The binder covers a surface of a Tremellomycetes protein-tyrosine phosphatase made up of a proline-rich loop, a short strand, and nearby helices with their connecting loops. All structures here are models, and every effect on binding is predicted from them rather than measured.

Target sequence: MTTLQPALQPSSVKALSPPPVLVPPINFALVAPGVYRSGHPNRRNFSFLARLGLKAVVYVENADEYRRDGADFVQQHGLALYRFDLSDEEALFSPSGRKKLFEALSVLLDTRNHPLLVHDDTGKAAVTLVCALMRCFQRWALAAVYAEGDMFAGAGGSEGGGVGNAGREFIAMFDPARVELDPAHTPSWIVVG

Starting binder, a 63-residue minibinder: SDDILSAIKFLASQLLQLYELAESGNFDDSFEKIRENRKKKMKKLFPDFAPEIDDIFKELRKR

The predicted pose of the binder on its target:
């Protein structure tokens, strides 16, 4: 006879460690099928992000660095990590700045990377810019594009931290046809032509 | 104006998918508050469409 304690009951483990609460990152939203947006994730958000079935993370604030905890999460889950520095809106009016932006858009609009999370530090600035440009691919009226951007700019009760005047000017002049997309892997929700 | 209403409907439908995520697990209470905050901002930014926004979000709650 084994008089061992029943400490190994699987169901009793639930009483000792309640399930973790899933916390979305700051300014989290779904942009379109396959595309999520937010500010910078932290360790509290990783259980939430793991449930999204992501294939890629696209960081648009800094091309040279990514926080270690986020990099570990990306590596542990086998995600692709793309980094771009789109934080300087005035640089978008240069050929090199446009090249970096168009590369980011080609990553964001490639369904092989979906589902993806695109994020900056706050969820208000560079990420709002690239999301606005994706709305241009959807042929949204400019007023609606700006209104969506404004929904995120004051999320913390502050009016600052969103897309500035240079970014708004760039959005207004942006021509989606200038961005080279892989026609075999474009999202169904953008307008081709 | 039809273009703006279409954009509003698209944004609201994306919020519906957030509700589906919320039902799939044990989510932070703040996730539920995202809907109300987004609805408020939509109505401030599109005041001429405030009744339509209310109707859209009421339909989302039924699902």
């Amino acid at each position: 006879m084994t008089t061992l304690q029943p400490a190994l009951q699987p169901s009793s483990v639930k009483a000792l460690s309640p399930p973790p609460v899933l916390v979305p990152p700051i300014n989290f939203a779904l942009v379109a099928p396959g595309v999520y947006r937010s500010g910078h994730p932290n360790r509290r958000n990783f259980s939430f992000l793991a449930r999204l079935g992501l294939k890629a993370v696209v960081y648009v604030e800094n091309a040279d660095e990514y926080r270690r905890d986020g990099a570990d999460f990306v590596q542990q889950h086998g995600l692709a990590l793309y980094r771009f520095d789109l934080s300087d809106e005035e640089a978008l009016f240069s050929p090199s700045g446009r090249k970096k932006l168009f590369e980011a858009l080609s990553v964001l609009l490639d369904t092989r990377n979906h589902p993806l999370l695109v994020h900056d530090d706050t969820g208000k600035a560079a990420v709002t810019l690239v999301c606005a440009l994706m709305r241009c691919f959807q042929r949204w009226a400019l007023a609606a594009v700006y209104a969506e951007g404004d929904m995120f700019a004051g999320a913390g009760g502050s009016e600052g931290g969103g897309v500035g005047n240079a970014g708004r000017e760039f959005i207004a002049m942006f021509d989606p046809a200038r961005v080279e997309l892989d026609p075999a892997h474009t999202p169904s929700w953008i307008v081709v032509g | 104006s039809d273009d703006i209403l279409s954009a509003i409907k698209f944004l609201a439908s994306q919020l519906l998918q957030l509700y589906e995520l919320a039902e799939s697990g044990n989510f932070d209470d703040s996730f539920e508050k995202i809907r109300e905050n987004r609805k408020k901002k939509m109505k401030k930014l599109f005041p001429d469409f405030a009744p339509e926004i209310d109707d859209i979000f009421k339909e989302l709650r039924k699902r």

Each variant is compared with the baseline, the best design up to that point. The starting binder, which has no reliably modeled position on the target, is the first baseline.

Ala7Arg/Leu45Phe is disfavored by the calculation. It enlarges one side chain in the binder's first helix and another in its second. The binder still finds no dependable placement, so contacts cannot explain the decline.

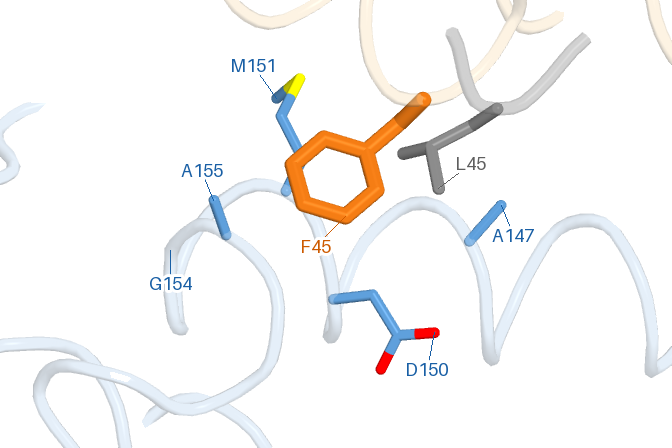
Leu45Phe near target Ala147, Asp150 and Met151, with the old side chain in gray, the new one in orange and target residues in blue. Each close-up shows one of several predicted models, with close polar atoms joined by dashes; the text follows the consensus of the predictions, so the two can differ.

With Ile34Phe, predicted affinity decreases. An aromatic ring takes the place of a branched aliphatic group in the second helix, but the binding mode remains undefined and the cause is unclear.

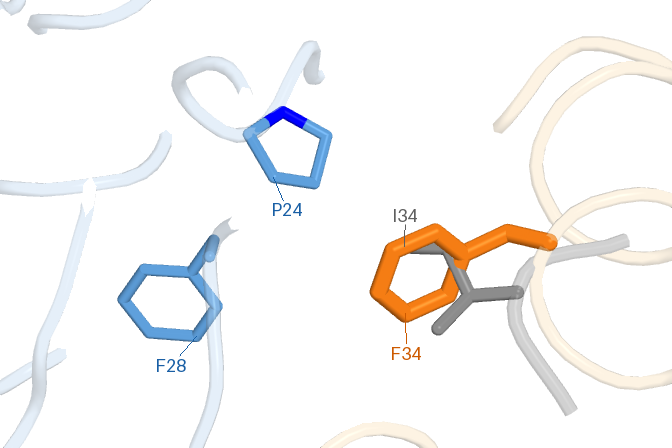
Ile34Phe near target Pro24 and Phe28.

Arg38Met leaves computed binding about the same. The new methionine, an uncharged and flexible side chain in the second helix, rests against target Met151. This nonpolar contact brings no clear gain, and the replacement is not kept.

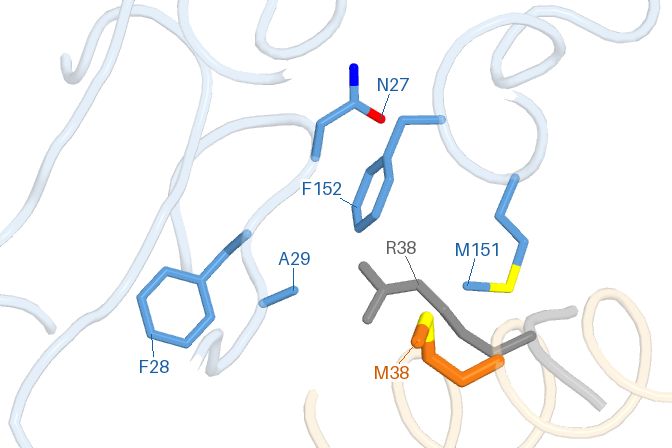
Arg38Met with target Phe28, Met151 and Phe152.

Ala7Trp is predicted to weaken binding. Despite the large nonpolar surface that tryptophan adds to the first helix, the binder remains without a trustworthy placement, leaving no contacts to interpret.

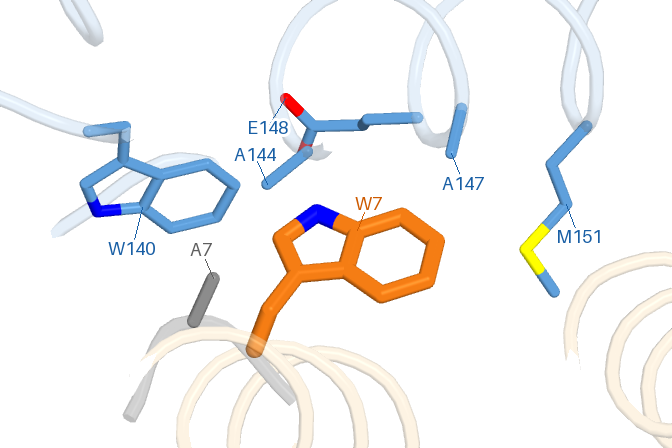
Ala7Trp near target Trp140, Ala144 and Glu148.

For Ser1Met/Leu45Val, predicted affinity increases greatly, and the variant becomes the baseline. The binder now has a defined position, with Val45 in the second helix lying against target Ala147, Asp150 and Met151. Met1, at the N-terminus, makes no persistent contact. A compact valine may fit this helical face better than leucine, although the two replacements are not tested separately.

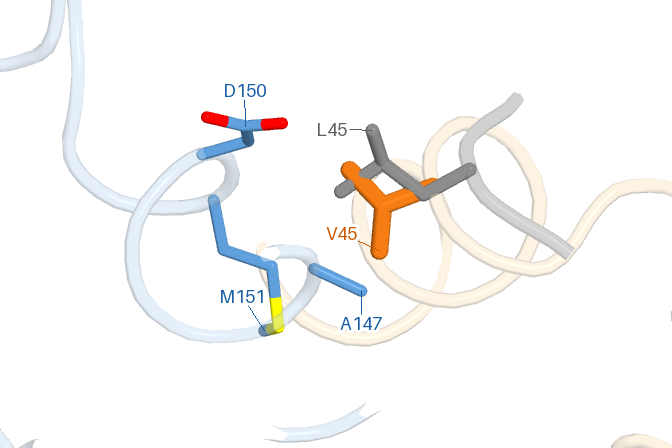
Leu45Val with target Ala147, Asp150 and Met151.

Computed binding goes down with Ile34Gln/Arg38Trp, both in the second helix. Gln34 only grazes target Pro24 and Phe28, as isoleucine did. Arg38 had donated a hydrogen bond to the backbone of target Phe28 and leaned on Phe152; tryptophan touches target Ala29, Met151 and Phe152 but lacks that bond. Binder Lys41 also loses its bond to the target Met151 backbone, and binder Phe31 leaves target Phe48. The added bulk apparently does not make up for these losses.

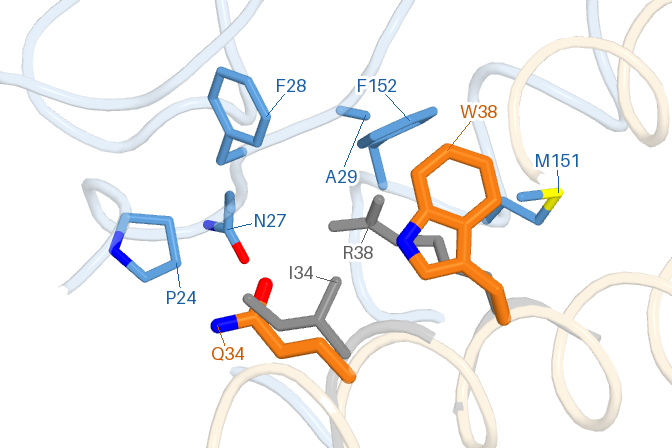
Ile34Gln/Arg38Trp with target Pro24, Phe28, Ala29, Met151 and Phe152.

Ser30Gln/Val45Leu is strongly disfavored by the calculation. Position 30, in the second helix, trades a glancing contact with target Pro24 for similar ones with Val21, Leu22 and Val23. Leu45 keeps target Asp150 and Met151 but reaches Gly154 and Ala155 instead of Ala147. The whole binder shifts: its first helix gains target Ala144 and Ala147, while binder Ala7 leaves target Trp140 and binder Phe10 leaves target Ala32 and Gln138. This is consistent with a preference for a small residue at 45, though Gln30 may contribute.

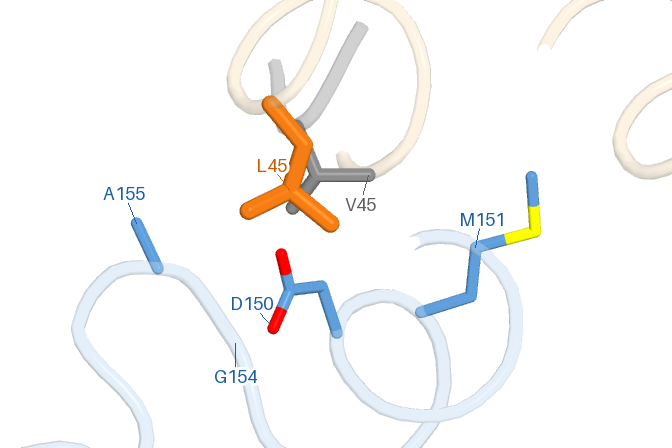
Val45Leu with target Asp150, Met151, Gly154 and Ala155, the old binder overlaid on the new pose.

Predicted affinity decreases with Phe10Asp/Asn26Pro. Phe10, in the first helix, had contacted target Ala32, Arg135, Gln138, Trp140 and Trp189. Aspartate retains only Trp140, to which it also hydrogen-bonds. Binder Gln14 exchanges contact with target Ala32 for hydrogen bonds to Arg135 and the Val31 backbone. In the binder's interhelical loop, Pro26 preserves the backbone bond to target Leu22. Desolvating a carboxylate beside tryptophan may be costly, but so may the rigidity of proline.

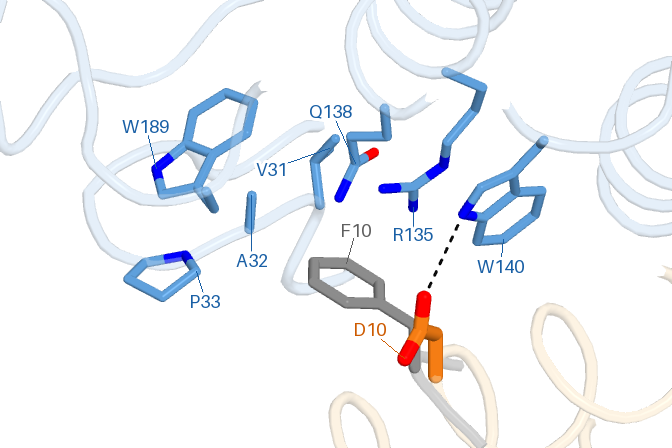
Phe10Asp with target Ala32, Arg135, Gln138, Trp140 and Trp189.

Met1Ile is disfavored by the calculation. Unlike methionine, the terminal isoleucine engages the target, resting on Trp140 and forming a backbone hydrogen bond with Ala141. The first helix gains target Ala144, Ala147 and Met151, but binder Ala7 loses target Trp140 and binder Phe10 loses target Ala32 and Gln138. The local gain seems to come at the expense of the helix's original seating.

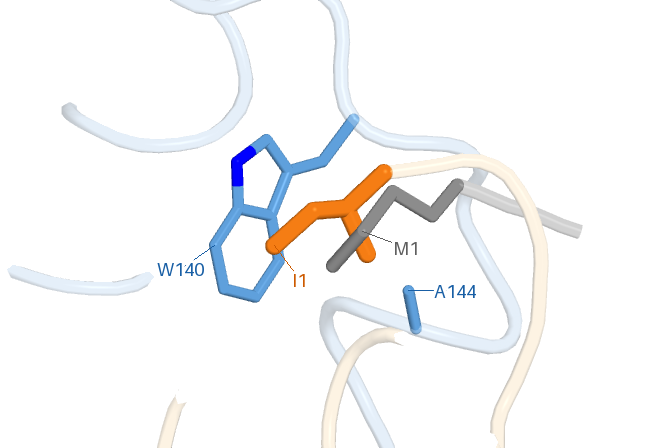
Met1Ile with target Trp140 and Ala144, the old binder overlaid on the new pose.

Gln14Pro/Asn26Gly is predicted to weaken binding greatly. Gln14 had lain along target Leu30, Val31 and Ala32, and Asn26 had paired its backbone with target Leu22. The variant can no longer be placed reliably. Proline probably disrupts the first helix, and glycine may loosen the loop.

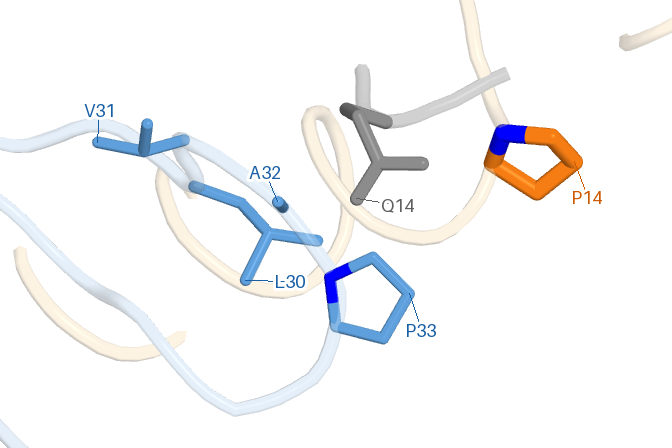
Gln14Pro near target Leu30, Val31 and Ala32, the variant overlaid on the earlier design's pose.

Ile34Phe, now made in the current baseline, has essentially no effect on predicted affinity and is not kept. Where isoleucine brushed target Pro24 and Phe28, the ring sits against Asn27 and Phe28. Binder Phe27 gains target Pro24 while binder Phe31 loses target Phe48, so the changes may cancel. The same replacement was disfavored in the starting binder, showing that its effect depends on context.

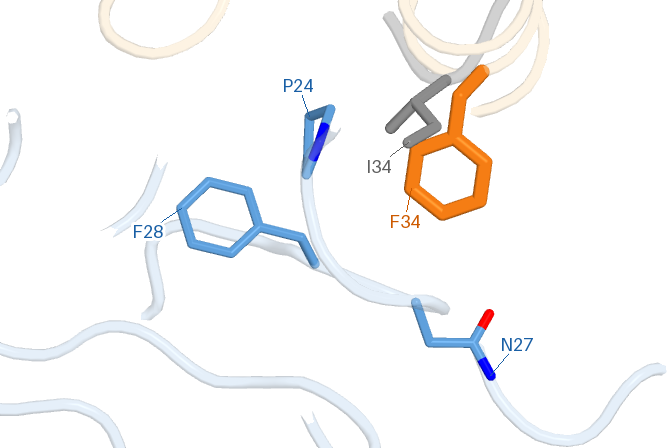
Ile34Phe with target Pro24, Asn27 and Phe28.

Computed binding goes down sharply for Ser24Leu/Arg38Ser. At the end of the first helix, Leu24 keeps the backbone hydrogen bond to target Arg51. Ser38, however, only skims target Met151, giving up arginine's bond to the Phe28 backbone and its contact with Phe152. Binder Gln17, Leu21 and Lys41 lose their interactions with target Leu30, Phe48 and Met151, respectively. Serine is probably too short for this position, although Leu24 may share the cost.

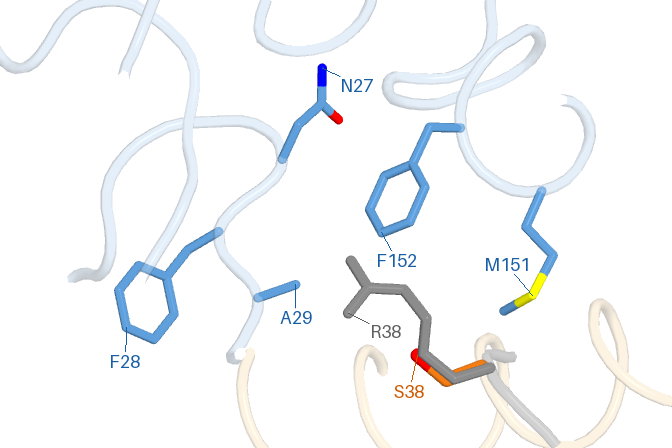
Arg38Ser with target Phe28, Met151 and Phe152.

Asp2Val/Phe10Val is favored by the calculation and becomes the baseline. Asp2, in the N-terminal segment, had no stable partner. Val2 rests on target Arg139 and Trp140 and forms backbone hydrogen bonds with Arg139 and Ala141. Val10 keeps only target Trp140 from phenylalanine's broad footprint. Binder Met1 now reaches target Ala141, and binder Gln14 bonds to the target Val31 backbone while leaving Ala32; binder Phe31 loses target Phe48. Valine's nonpolar surface and preference for extended backbones plausibly help secure the terminus, but neither replacement can be credited alone.

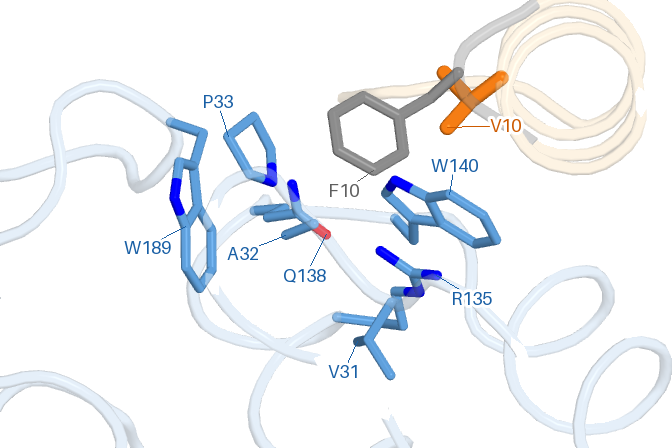
Phe10Val with target Ala32, Arg135, Gln138, Trp140 and Trp189.

Leu21Met is predicted to strengthen binding and is also carried forward. In the baseline, this first-helix leucine has no lasting target contact, whereas methionine reaches target Phe48. Binder Leu18 also gains target Leu30, and binder Lys41 bonds to the backbone of target Ala153. A longer, flexible side chain with a polarizable sulfur likely suits the aromatic ring.

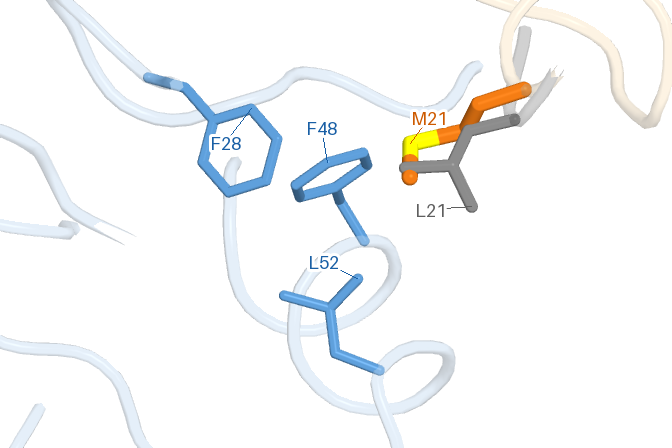
Leu21Met with target Phe28, Phe48 and Leu52.

With Phe27Leu/Ile34Ser, predicted affinity decreases. In the interhelical loop, Leu27 still touches target Leu22 and Phe48, but Ser34 gives up the contact that isoleucine now makes with target Pro24. Binder Ser24 loses its backbone bond to target Arg51, binder Asp28 leaves target Val23, and binder Arg38 leaves target Phe152. Shrinking both side chains may loosen the fit around the proline-rich loop.

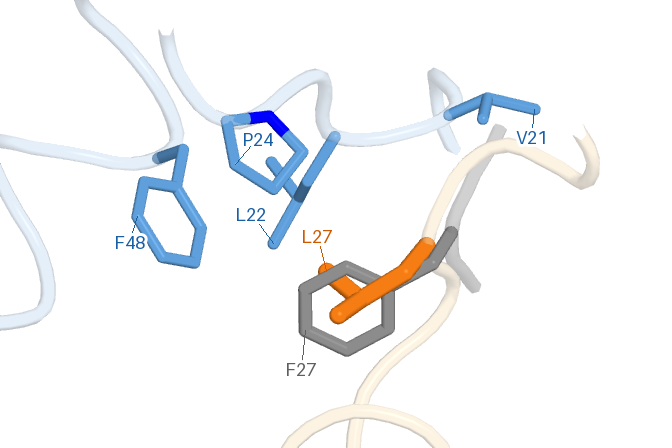
Phe27Leu with target Val21, Leu22, Pro24 and Phe48.

Computed binding goes down markedly with Leu15His. Neither residue at this first-helix position keeps contact with the target, so the effect appears indirect. Binder Gln14 gains a bond to the target Leu30 backbone and binder Asn26 touches target Val21. However, binder Arg38 loses both target Phe28 and Phe152, and binder Lys41 loses target Ala153. The polar histidine may disturb the packing that aligns the binder's helices.

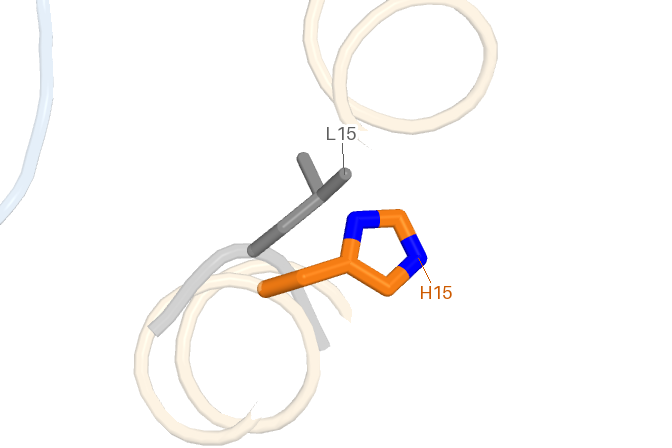
Leu15His, with no target residue close enough to be drawn.

Asn37Glu/Arg38Leu, in the second helix, is heavily disfavored by the calculation. Asn37 had no regular target partner, while Arg38 had bonded to the target Phe28 backbone and lain against Met151 and Phe152. The variant has no reliable binding mode. Leucine's inability to donate that side-chain hydrogen bond is a likely cause, though the added negative charge may matter too.

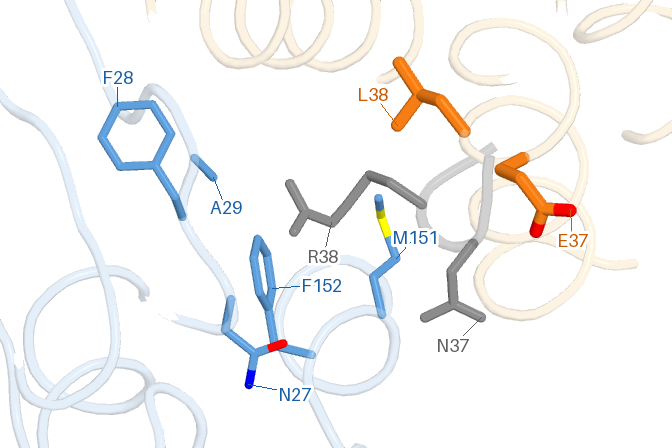
Asn37Glu/Arg38Leu near target Phe28, Met151 and Phe152, the variant overlaid on the earlier design's pose.

The best design overall is Ser1Met/Asp2Val/Phe10Val/Leu21Met/Leu45Val. Its interface is modeled with confidence, and its predicted affinity is far above that of the starting binder.

Final binder: MVDILSAIKVLASQLLQLYEMAESGNFDDSFEKIRENRKKKMKKVFPDFAPEIDDIFKELRKR

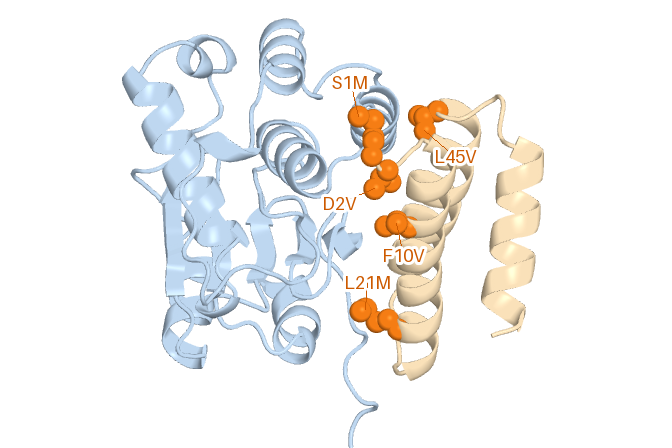
The final complex, with the target in pale blue, the binder in pale orange and side chains that differ from the start as orange spheres.

On this target, the predictions favor nonpolar contacts supported by hydrogen bonds to exposed backbone. Target Trp140 is covered by binder Met1, Val2, Ala7, Val10 and Leu11, with Val2 pairing along the adjacent backbone. The target's Leu30–Val31 strand takes binder Gln14, Gln17 and Leu18. Target Phe48 is best served by a flexible methionine at binder position 21, beside Phe27. Binder Asn26 and Asp28 pair with the backbone of target Leu22, binder Phe31 and Ile34 cover target Pro24, and binder Ser24 bonds to target Arg51.

Around target Met151, the calculations favor a compact valine at binder position 45 and long hydrogen-bond donors, Arg38 and Lys41, that reach the backbones of target Phe28 and Ala153. Once the binder has a defined position, every variant that removes Arg38 is disfavored, although each carries a second replacement. The predictions also argue against isoleucine at 1 and histidine at 15 and, from paired replacements only, against aspartate at 10, proline at 14 and larger residues at 45. New contacts are not favored when they appear to displace the helices from these anchoring interactions.